How can a small protein cover a surface where oily side chains lie among charged ones, without burying a charge or leaving a gap? That is the problem posed by this site on a Flavobacterium intein, where an exposed, largely hydrophobic sheet is bordered by lysines, carboxylates and proline-bearing loops.

The target, possibly one domain of the protein: MDSTIKRNAKHTMKQLLYLFTILFFNQLYSQTVVVQTIYKSIPPQEFSLEKNDFIFDTKEGTLLKKNTQDNIENKYYIEFKKEFYDENNNFYFVEYKTDFKKHNQNSGKKSDIGIFSIMYDKKDGTVLTVVLNFLEADSPALYLTEKGEESPKVKSLFE

The starting design, an 82-residue minibinder: DEDDEDDEDDEDDKEYRRLMRKMKRFFLKHADLLEALFKKHYKKKIKESGEDPDDYEYEFEIIDFGDPDGFAWPVLQVKKKQ

The two are predicted to dock like this:
């Protein structure tokens, strides 16, 4: 009974209002983030042209990587892990990791297990870099946007 | 009371920490390579824009947060000389 919301009309209305407010904020945090990159390096390889769309969908818990030149897609199951702020350079970092439960319920491929990281310029929300670090890869893959020219502005998931 | 989920979470956390250490180790071990790759890329871009890469200063850094999970990140900043 103590865990049950009491049915007083005035208190019930306040409780419903709080619930709507919480749901509204959760909807704002469940945004899709699209990052367009134009250069790729898997060190020691030099950066070369490879256009990719990275679609981070925090509501579905997925990352879709689409090579826009050949339309090959890769889908990863992700969950938020950490965020970091570098005050000296005003860089903001968001780190996702493989959501092992969803991953195992779908493909379960070890080659898809990894860390998926984004670096933002915190001042304007522009994404500068995406890094994919896979368990079975020897080197992280580095993907660059072209800051201030062709990269779309991206809202922060954590404002 | 959900031992299987606890065991699965422990294994997931172990894999996450392994991946973080691997990434940090790679960036720190290959900092000179990464600096060269980033500098070459940006100098090429400056030249393609019709400017002289020698008119710019390049500051490379591996940002290390000192986090127990071992997060580190390579950054190149490019500034025009005064």
């Amino acid at each position: 009974m103590d865990s049950t919301i009491k049915r007083n009309a005035k208190h019930t209305m306040k409780q419903l209002l709080y619930l709507f407010t919480i749901l509204f904020f959760n909807q704002l945090y469940s945004q899709t983030v699209v990052v367009q990159t134009i250069y790729k390096s898997i060190p020691p390889q030099e950066f070369s042209l490879e256009k990719n769309d990275f679609i981070f969908d925090t509501k579905e818990g997925t990352l879709l990587k689409k090579n826009t030149q050949d339309n090959i897609e890769n889908k990863y199951y992700i969950e938020f892990k950490k965020e970091f702020y570098d005050e000296n350079n005003n860089f903001y970092f968001v780190e996702y990791k493989t959501d092992f439960k969803k991953h195992n319920q779908n493909s379960g491929k070890k080659s898809d297990i990894g860390i998926f990281s984004i670096m933002y310029d915190k001042k304007d929300g522009t994404v500068l870099t995406v890094v994919l670090n896979f368990l079975e890869a020897d080197s992280p893959a580095l993907y660059l946007t072209e800051k201030g020219e062709e990269s779309p502005k991206v809202k922060s998931l954590f404002e | 009371d959900e031992d299987d989920e606890d065991d699965e979470d422990d294994e997931d956390d172990k894999e996450y920490r392994r991946l973080m250490r691997k990434m940090k180790r790679f960036f720190l071990k290959h900092a000179d390579l990464l600096e060269a790759l980033f500098k070459k890329h940006y100098k090429k871009k400056i030249k393609e824009s019709g400017e002289d890469p020698d008119d710019y200063e390049y500051e490379f850094e591996i940002i290390d947060f000192g986090d127990p999970d071992g997060f580190a990140w390579p950054v190149l900043q490019v500034k025009k000389k005064q």

The binder lays a long helix and a pair of strands against the target. All structures and outcomes here are computed predictions, untested by experiment. Each variant carries binder mutations made on the running best and is compared with it.

Q: Is the F27T, F65W variant predicted to be the better binder?

A: No, it is predicted to be far worse, and the starting design stays. Binder Phe27 rests on target Pro140 and Leu142, while binder Phe65 lies against target Phe84, Tyr85, Asp86 and Phe93. Threonine may be too small for one site, or tryptophan too bulky for the other, but the variant cannot be placed reliably enough to tell.

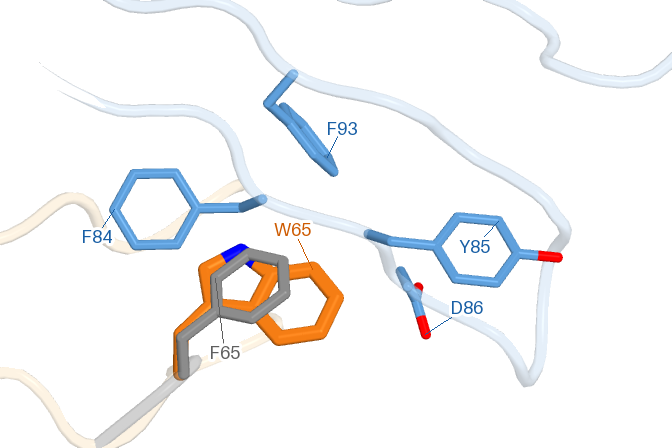
F65W near target Phe84, Tyr85, Asp86 and Phe93, with the variant overlaid on the earlier pose (old side chain gray, new orange, target blue). Here and below, any dashes link polar atoms that lie close in one sampled model; a bond that most other predictions lack is treated as absent in the text.

Q: Characterise the binding outcome of M20R with E51Y.

A: Predicted binding improves, and this becomes the running best. At binder position 20, methionine touches target Glu95 and Ile115; arginine keeps only Glu95, whose negative charge plausibly suits it. In a binder loop, Glu51 has no lasting partner, whereas Tyr51 reaches target Lys153. Either mutation could be responsible.

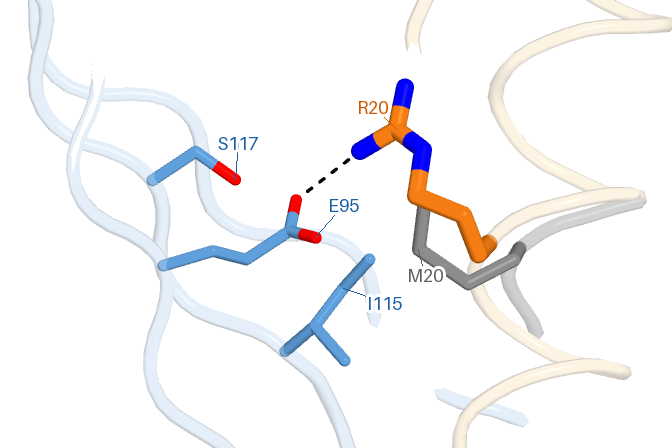
M20R beside target Glu95, Ile115 and Ser117.

Q: What's the likely effect of F27I with K45L?

A: Likely a large loss in binding, so neither is kept. Binder Ile27 fails to hold the contacts that phenylalanine makes with target Pro140 and Leu142. Binder Leu45 still touches target Glu149 but cannot form lysine's salt bridge. Both losses could matter, though this is a second setback involving Phe27.

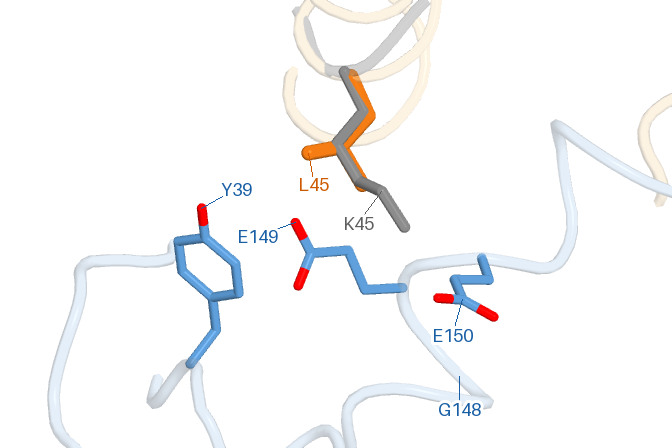
K45L near target Tyr39, Gly148, Glu149 and Glu150.

Q: Does the M23Q, W73F variant still hold onto the target as well as before?

A: Yes, and it is predicted to hold even better, making it the running best. Like methionine, binder Gln23 touches target Ile115 and Asn133; it gives up Pro140 but hydrogen-bonds to Asn133, amide to amide. On the binder's second strand, Phe73 covers the same target residues as tryptophan: Phe93, Ser117, Met119, Thr129 and Val131. The new bond, a more comfortable ring size, or both may explain the gain.

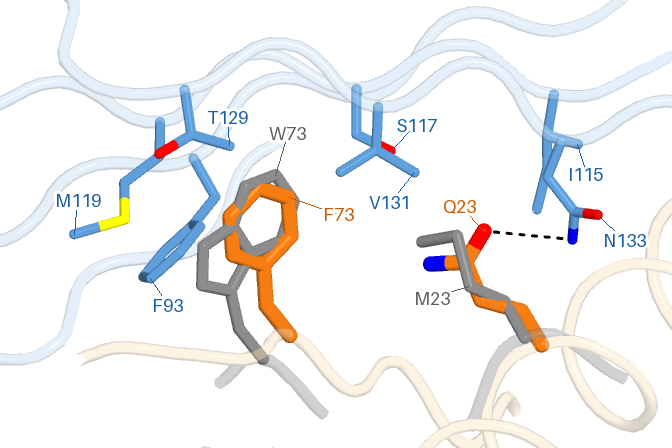
W73F and M23Q against target Phe93, Ile115, Ser117, Met119, Thr129, Val131 and Asn133.

Q: Is binding preserved, improved or reduced following E15D and F38Q?

A: It is predicted to be preserved, and the running best stands. In the binder's helix, the shorter Asp15 leaves target Leu135 and only grazes Phe100. Binder Gln38 keeps phenylalanine's contact with target Phe47 but loses Leu142. These positions seem to tolerate some loss of packing.

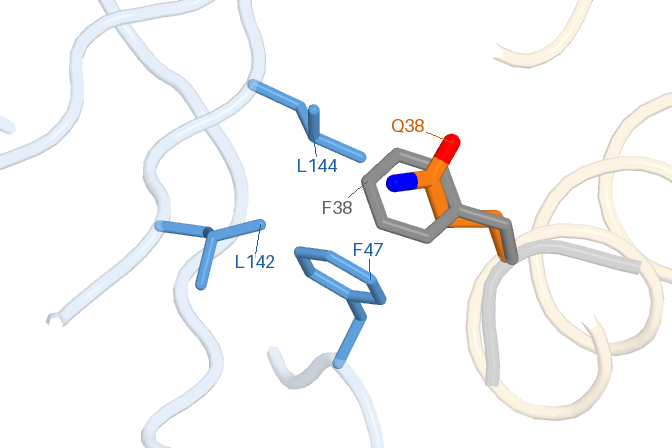
F38Q beside target Phe47, Leu142 and Leu144.

Q: Predict the consequence of D12L and Q23Y for target engagement.

A: Probably weaker engagement, so both are dropped. Binder Leu12 touches target Phe100, just as aspartate does. Binder Tyr23 lies against target Val131, Asn133 and Pro140, but loses Ile115 and the hydrogen bond to Asn133. A compact polar partner may suit that asparagine better than a large ring, although D12L could contribute.

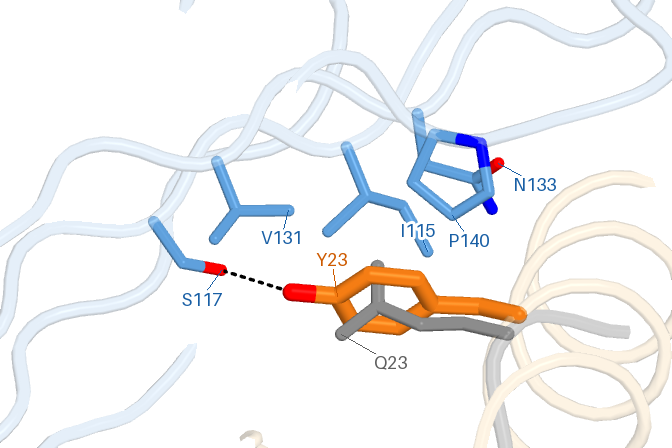
Q23Y among target Ile115, Ser117, Val131, Asn133 and Pro140.

Q: Is the R18Q, F65Y variant predicted to be the better binder?

A: No, it is predicted to be worse and is set aside. Binder Arg18 only brushes target Leu135, so glutamine has little contact to lose. Binder Tyr65 keeps target Phe84 and hydrogen-bonds to Asp86, but leaves Tyr85 and Phe93. Accommodating the hydroxyl may draw the ring off its aromatic neighbours, costing more than the bond returns.

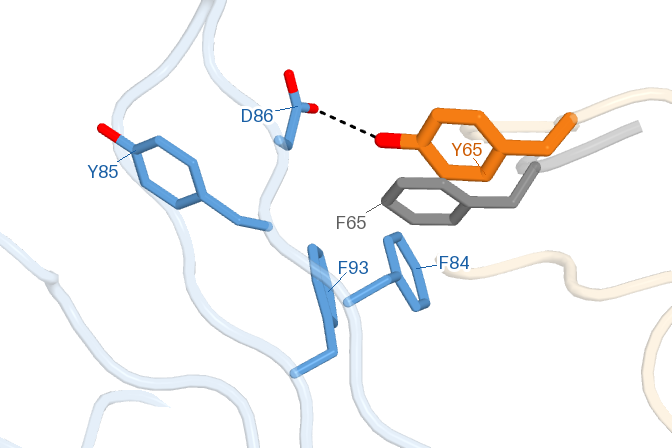
F65Y with target Phe84, Tyr85, Asp86 and Phe93.

Q: Characterise the binding outcome of S49K with F73W.

A: Predicted binding is impaired, and neither is carried forward. Binder Lys49 reaches target Phe158, where serine has no partner. Binder Trp73 covers much the same patch as phenylalanine and hydrogen-bonds to target Thr129. Nearby, however, binder Val75 loses target Met119 and binder Gln77 loses its packing against target Phe91, so the larger ring may unsettle the strand.

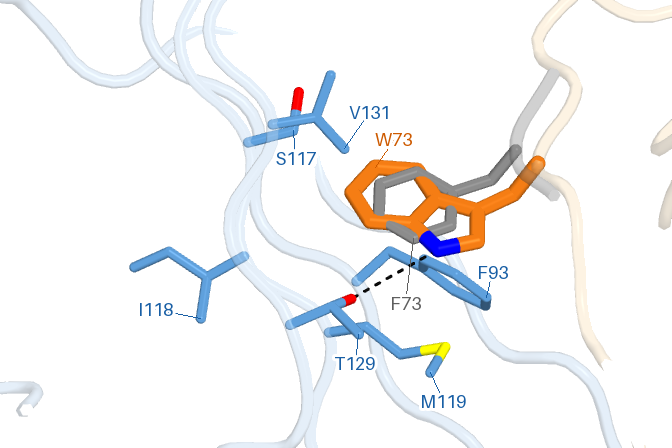
F73W over target Phe93, Ser117, Ile118, Met119, Thr129 and Val131.

Q: What's the likely effect of F27L, Y42V and F73S together?

A: Likely a large loss in binding; the running best stays. Binder Leu27, like isoleucine, loses target Pro140 and Leu142. Binder Val42 gives up tyrosine's faint contact with target Gly148 and Glu149. Binder Ser73 retains only target Phe93 from its broad patch. Removing the rings at 27 and 73 probably leaves hydrophobic surface uncovered, though the costs cannot be separated.

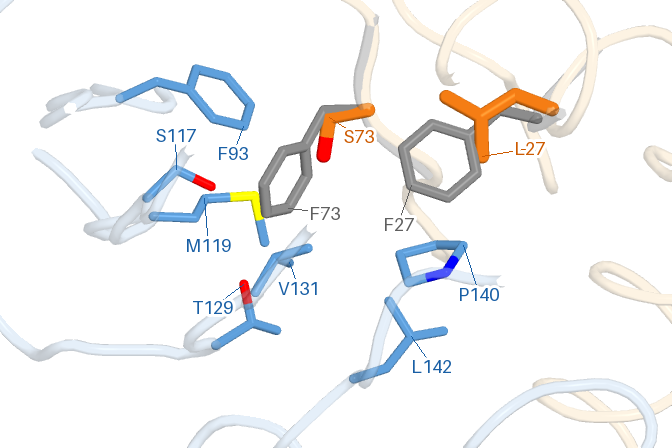
F73S and F27L with target Phe93, Ser117, Met119, Thr129, Val131, Pro140 and Leu142.

Q: Does the E15K, R20K, F26W variant still hold onto the target as well as before?

A: Yes, and the prediction is better still, so it becomes the running best. Binder Lys15 keeps target Leu135 and adds Ile113. Binder Lys20 retains arginine's salt bridge to target Glu95, touches Ile115, and avoids arginine's close approach to the like-charged Lys82. Binder Trp26 keeps phenylalanine's contacts with target Pro43, Ser139 and Pro140 and adds a hydrogen bond to the Asp138 backbone, presumably through its ring NH. All three plausibly help.

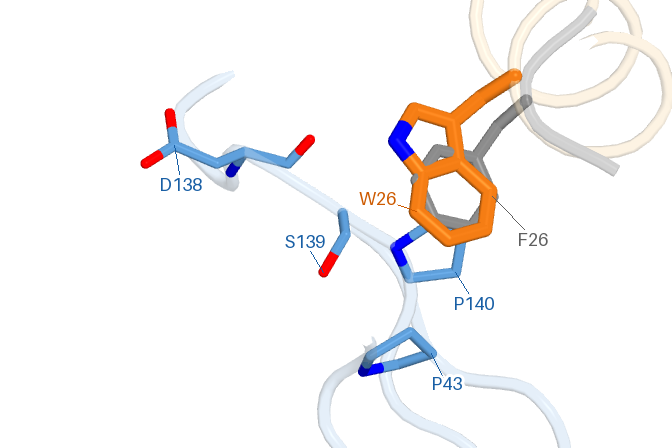
F26W beside target Pro43, Asp138, Ser139 and Pro140.

Q: Is binding preserved, improved or reduced following D13E and L19K?

A: It is predicted to be greatly reduced, and both are discarded. Binder Asp13 pairs with target Lys97, close to Glu79, and glutamate keeps that charge. Binder Leu19 nestles among target Gly114, Ile115, Asn133, Phe134 and Leu135. Burying lysine there seems the likelier problem, but no dependable bound structure emerges to check this.

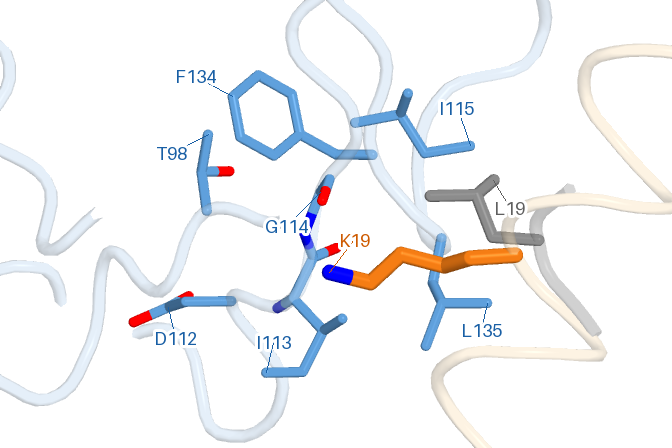
L19K near target Thr98, Asp112, Ile113, Gly114, Ile115, Phe134 and Leu135, with the variant overlaid on the earlier pose.

Q: Predict the consequence of H41F and F73W for target engagement.

A: Probably much weaker engagement, so the running best is unchanged. Binder Phe41 keeps histidine's contacts with target Tyr39, Phe47 and Leu144 and adds Glu149. Binder Trp73 loses only target Ile118. Farther away, binder Asp13 loses its salt bridge to target Lys97. These modest shifts do not explain so large a drop.

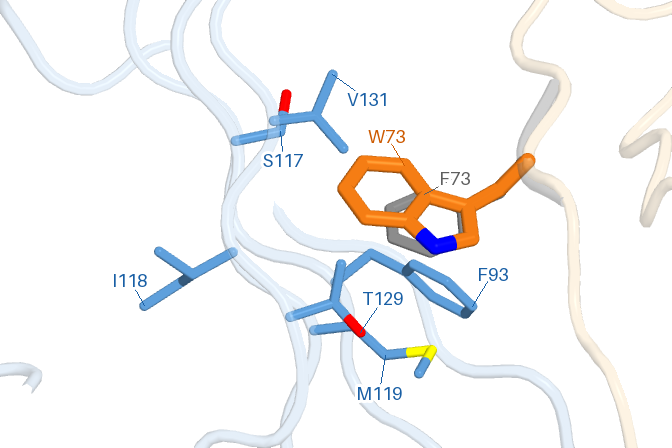
F73W with target Phe93, Ser117, Ile118, Met119, Thr129 and Val131, the old binder overlaid on the new pose.

Q: Is the W26L, H41F variant predicted to be the better binder?

A: No, it is predicted to be far worse, and neither is kept. Binder Leu26 touches target Asp138 and Ser139 but loses both prolines, Pro43 and Pro140, and the backbone hydrogen bond. Aromatic faces stack well on proline, which leucine cannot imitate. Binder Phe41 keeps histidine's partners, yet its presence in two steep declines makes it suspect too.

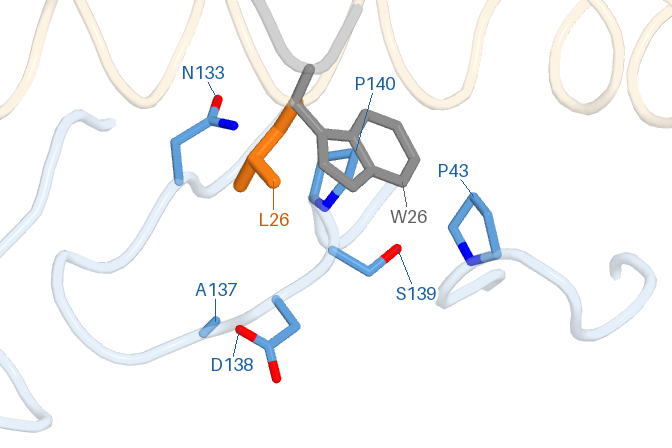
W26L near target Pro43, Asn133, Ala137, Asp138, Ser139 and Pro140.

Q: Characterise the binding outcome of W26F with F73W.

A: Predicted binding is impaired, so the running best stands. Both mutations restore starting residues. Binder Phe26 retains the target's prolines but cannot hydrogen-bond to its Asp138 backbone. Binder Trp73 reaches nothing beyond phenylalanine's partners. The result fits a preference for tryptophan at 26 and phenylalanine at 73, without isolating either.

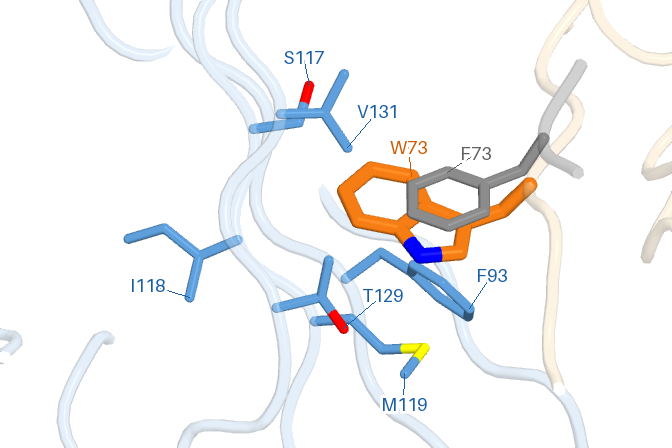
F73W against target Phe93, Ser117, Ile118, Met119, Thr129 and Val131.

Q: What's the likely effect of E8V with D12W?

A: Likely no real change in binding, and neither is adopted. Binder Val8 forfeits glutamate's salt bridge to target Lys101. Binder Trp12 removes a negative charge near target Asp99, keeps Ile113, and adds Phe100 and Ser111. Gain and loss may cancel, or this end of the helix may matter little.

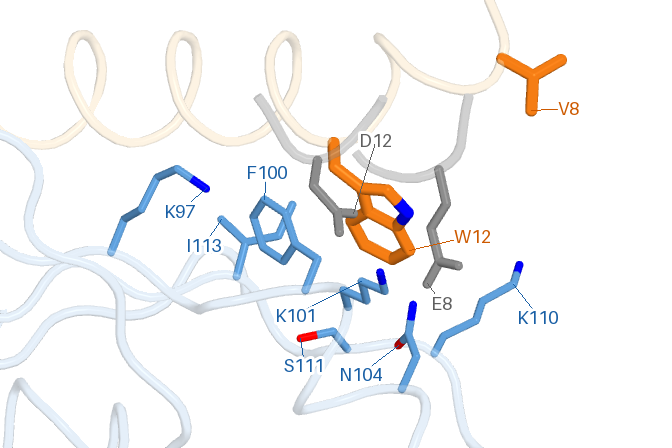
D12W and E8V near target Lys97, Phe100, Lys101, Asn104, Lys110, Ser111 and Ile113.

The best design overall is the E15K, R20K, F26W variant, which inherits M23Q, W73F and E51Y. It is predicted to bind far better than the start, with a confidently modelled interface, although binder Tyr51 no longer shows a steady target contact.

Its sequence: DEDDEDDEDDEDDKKYRRLKRKQKRWFLKHADLLEALFKKHYKKKIKESGYDPDDYEYEFEIIDFGDPDGFAFPVLQVKKKQ

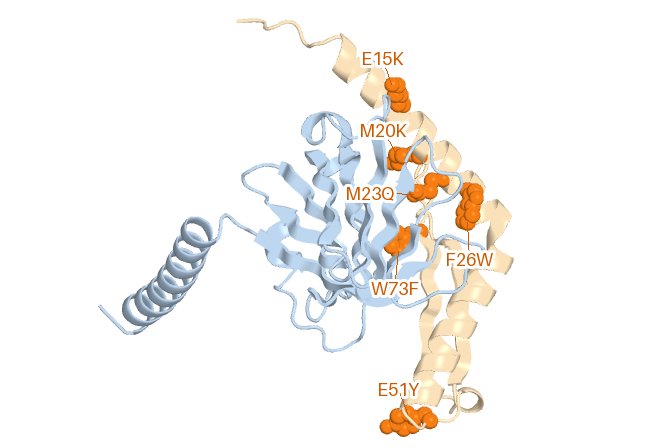
The final complex, with the target pale blue, the binder pale orange, and side chains that differ from the start as orange spheres.

Because mutations come in groups, the lessons for single positions remain inferences. The predictions favor aromatic rings of the right size: binder Trp26 and Phe27 on the target's Pro43, Pro140 and Leu142, and binder Phe65 and Phe73 on the sheet around target Phe93. They favor binder Leu19 against target Ile115 and Leu135, and histidine at binder position 41.

Beside that core, they favor side chains matched to their neighbours: binder Lys20 for target Glu95, binder Gln23 for target Asn133, and binder Lys15 lying along target Ile113 and Leu135. Binder positions 8, 12 and 38 appear more forgiving.

The changes to avoid, on these predictions, are non-aromatic residues at binder positions 26, 27 and 73, larger rings at 65 and 73, tyrosine at 23, phenylalanine at 41, and a charge at 19. An added hydrogen bond looks most useful when the surrounding packing survives.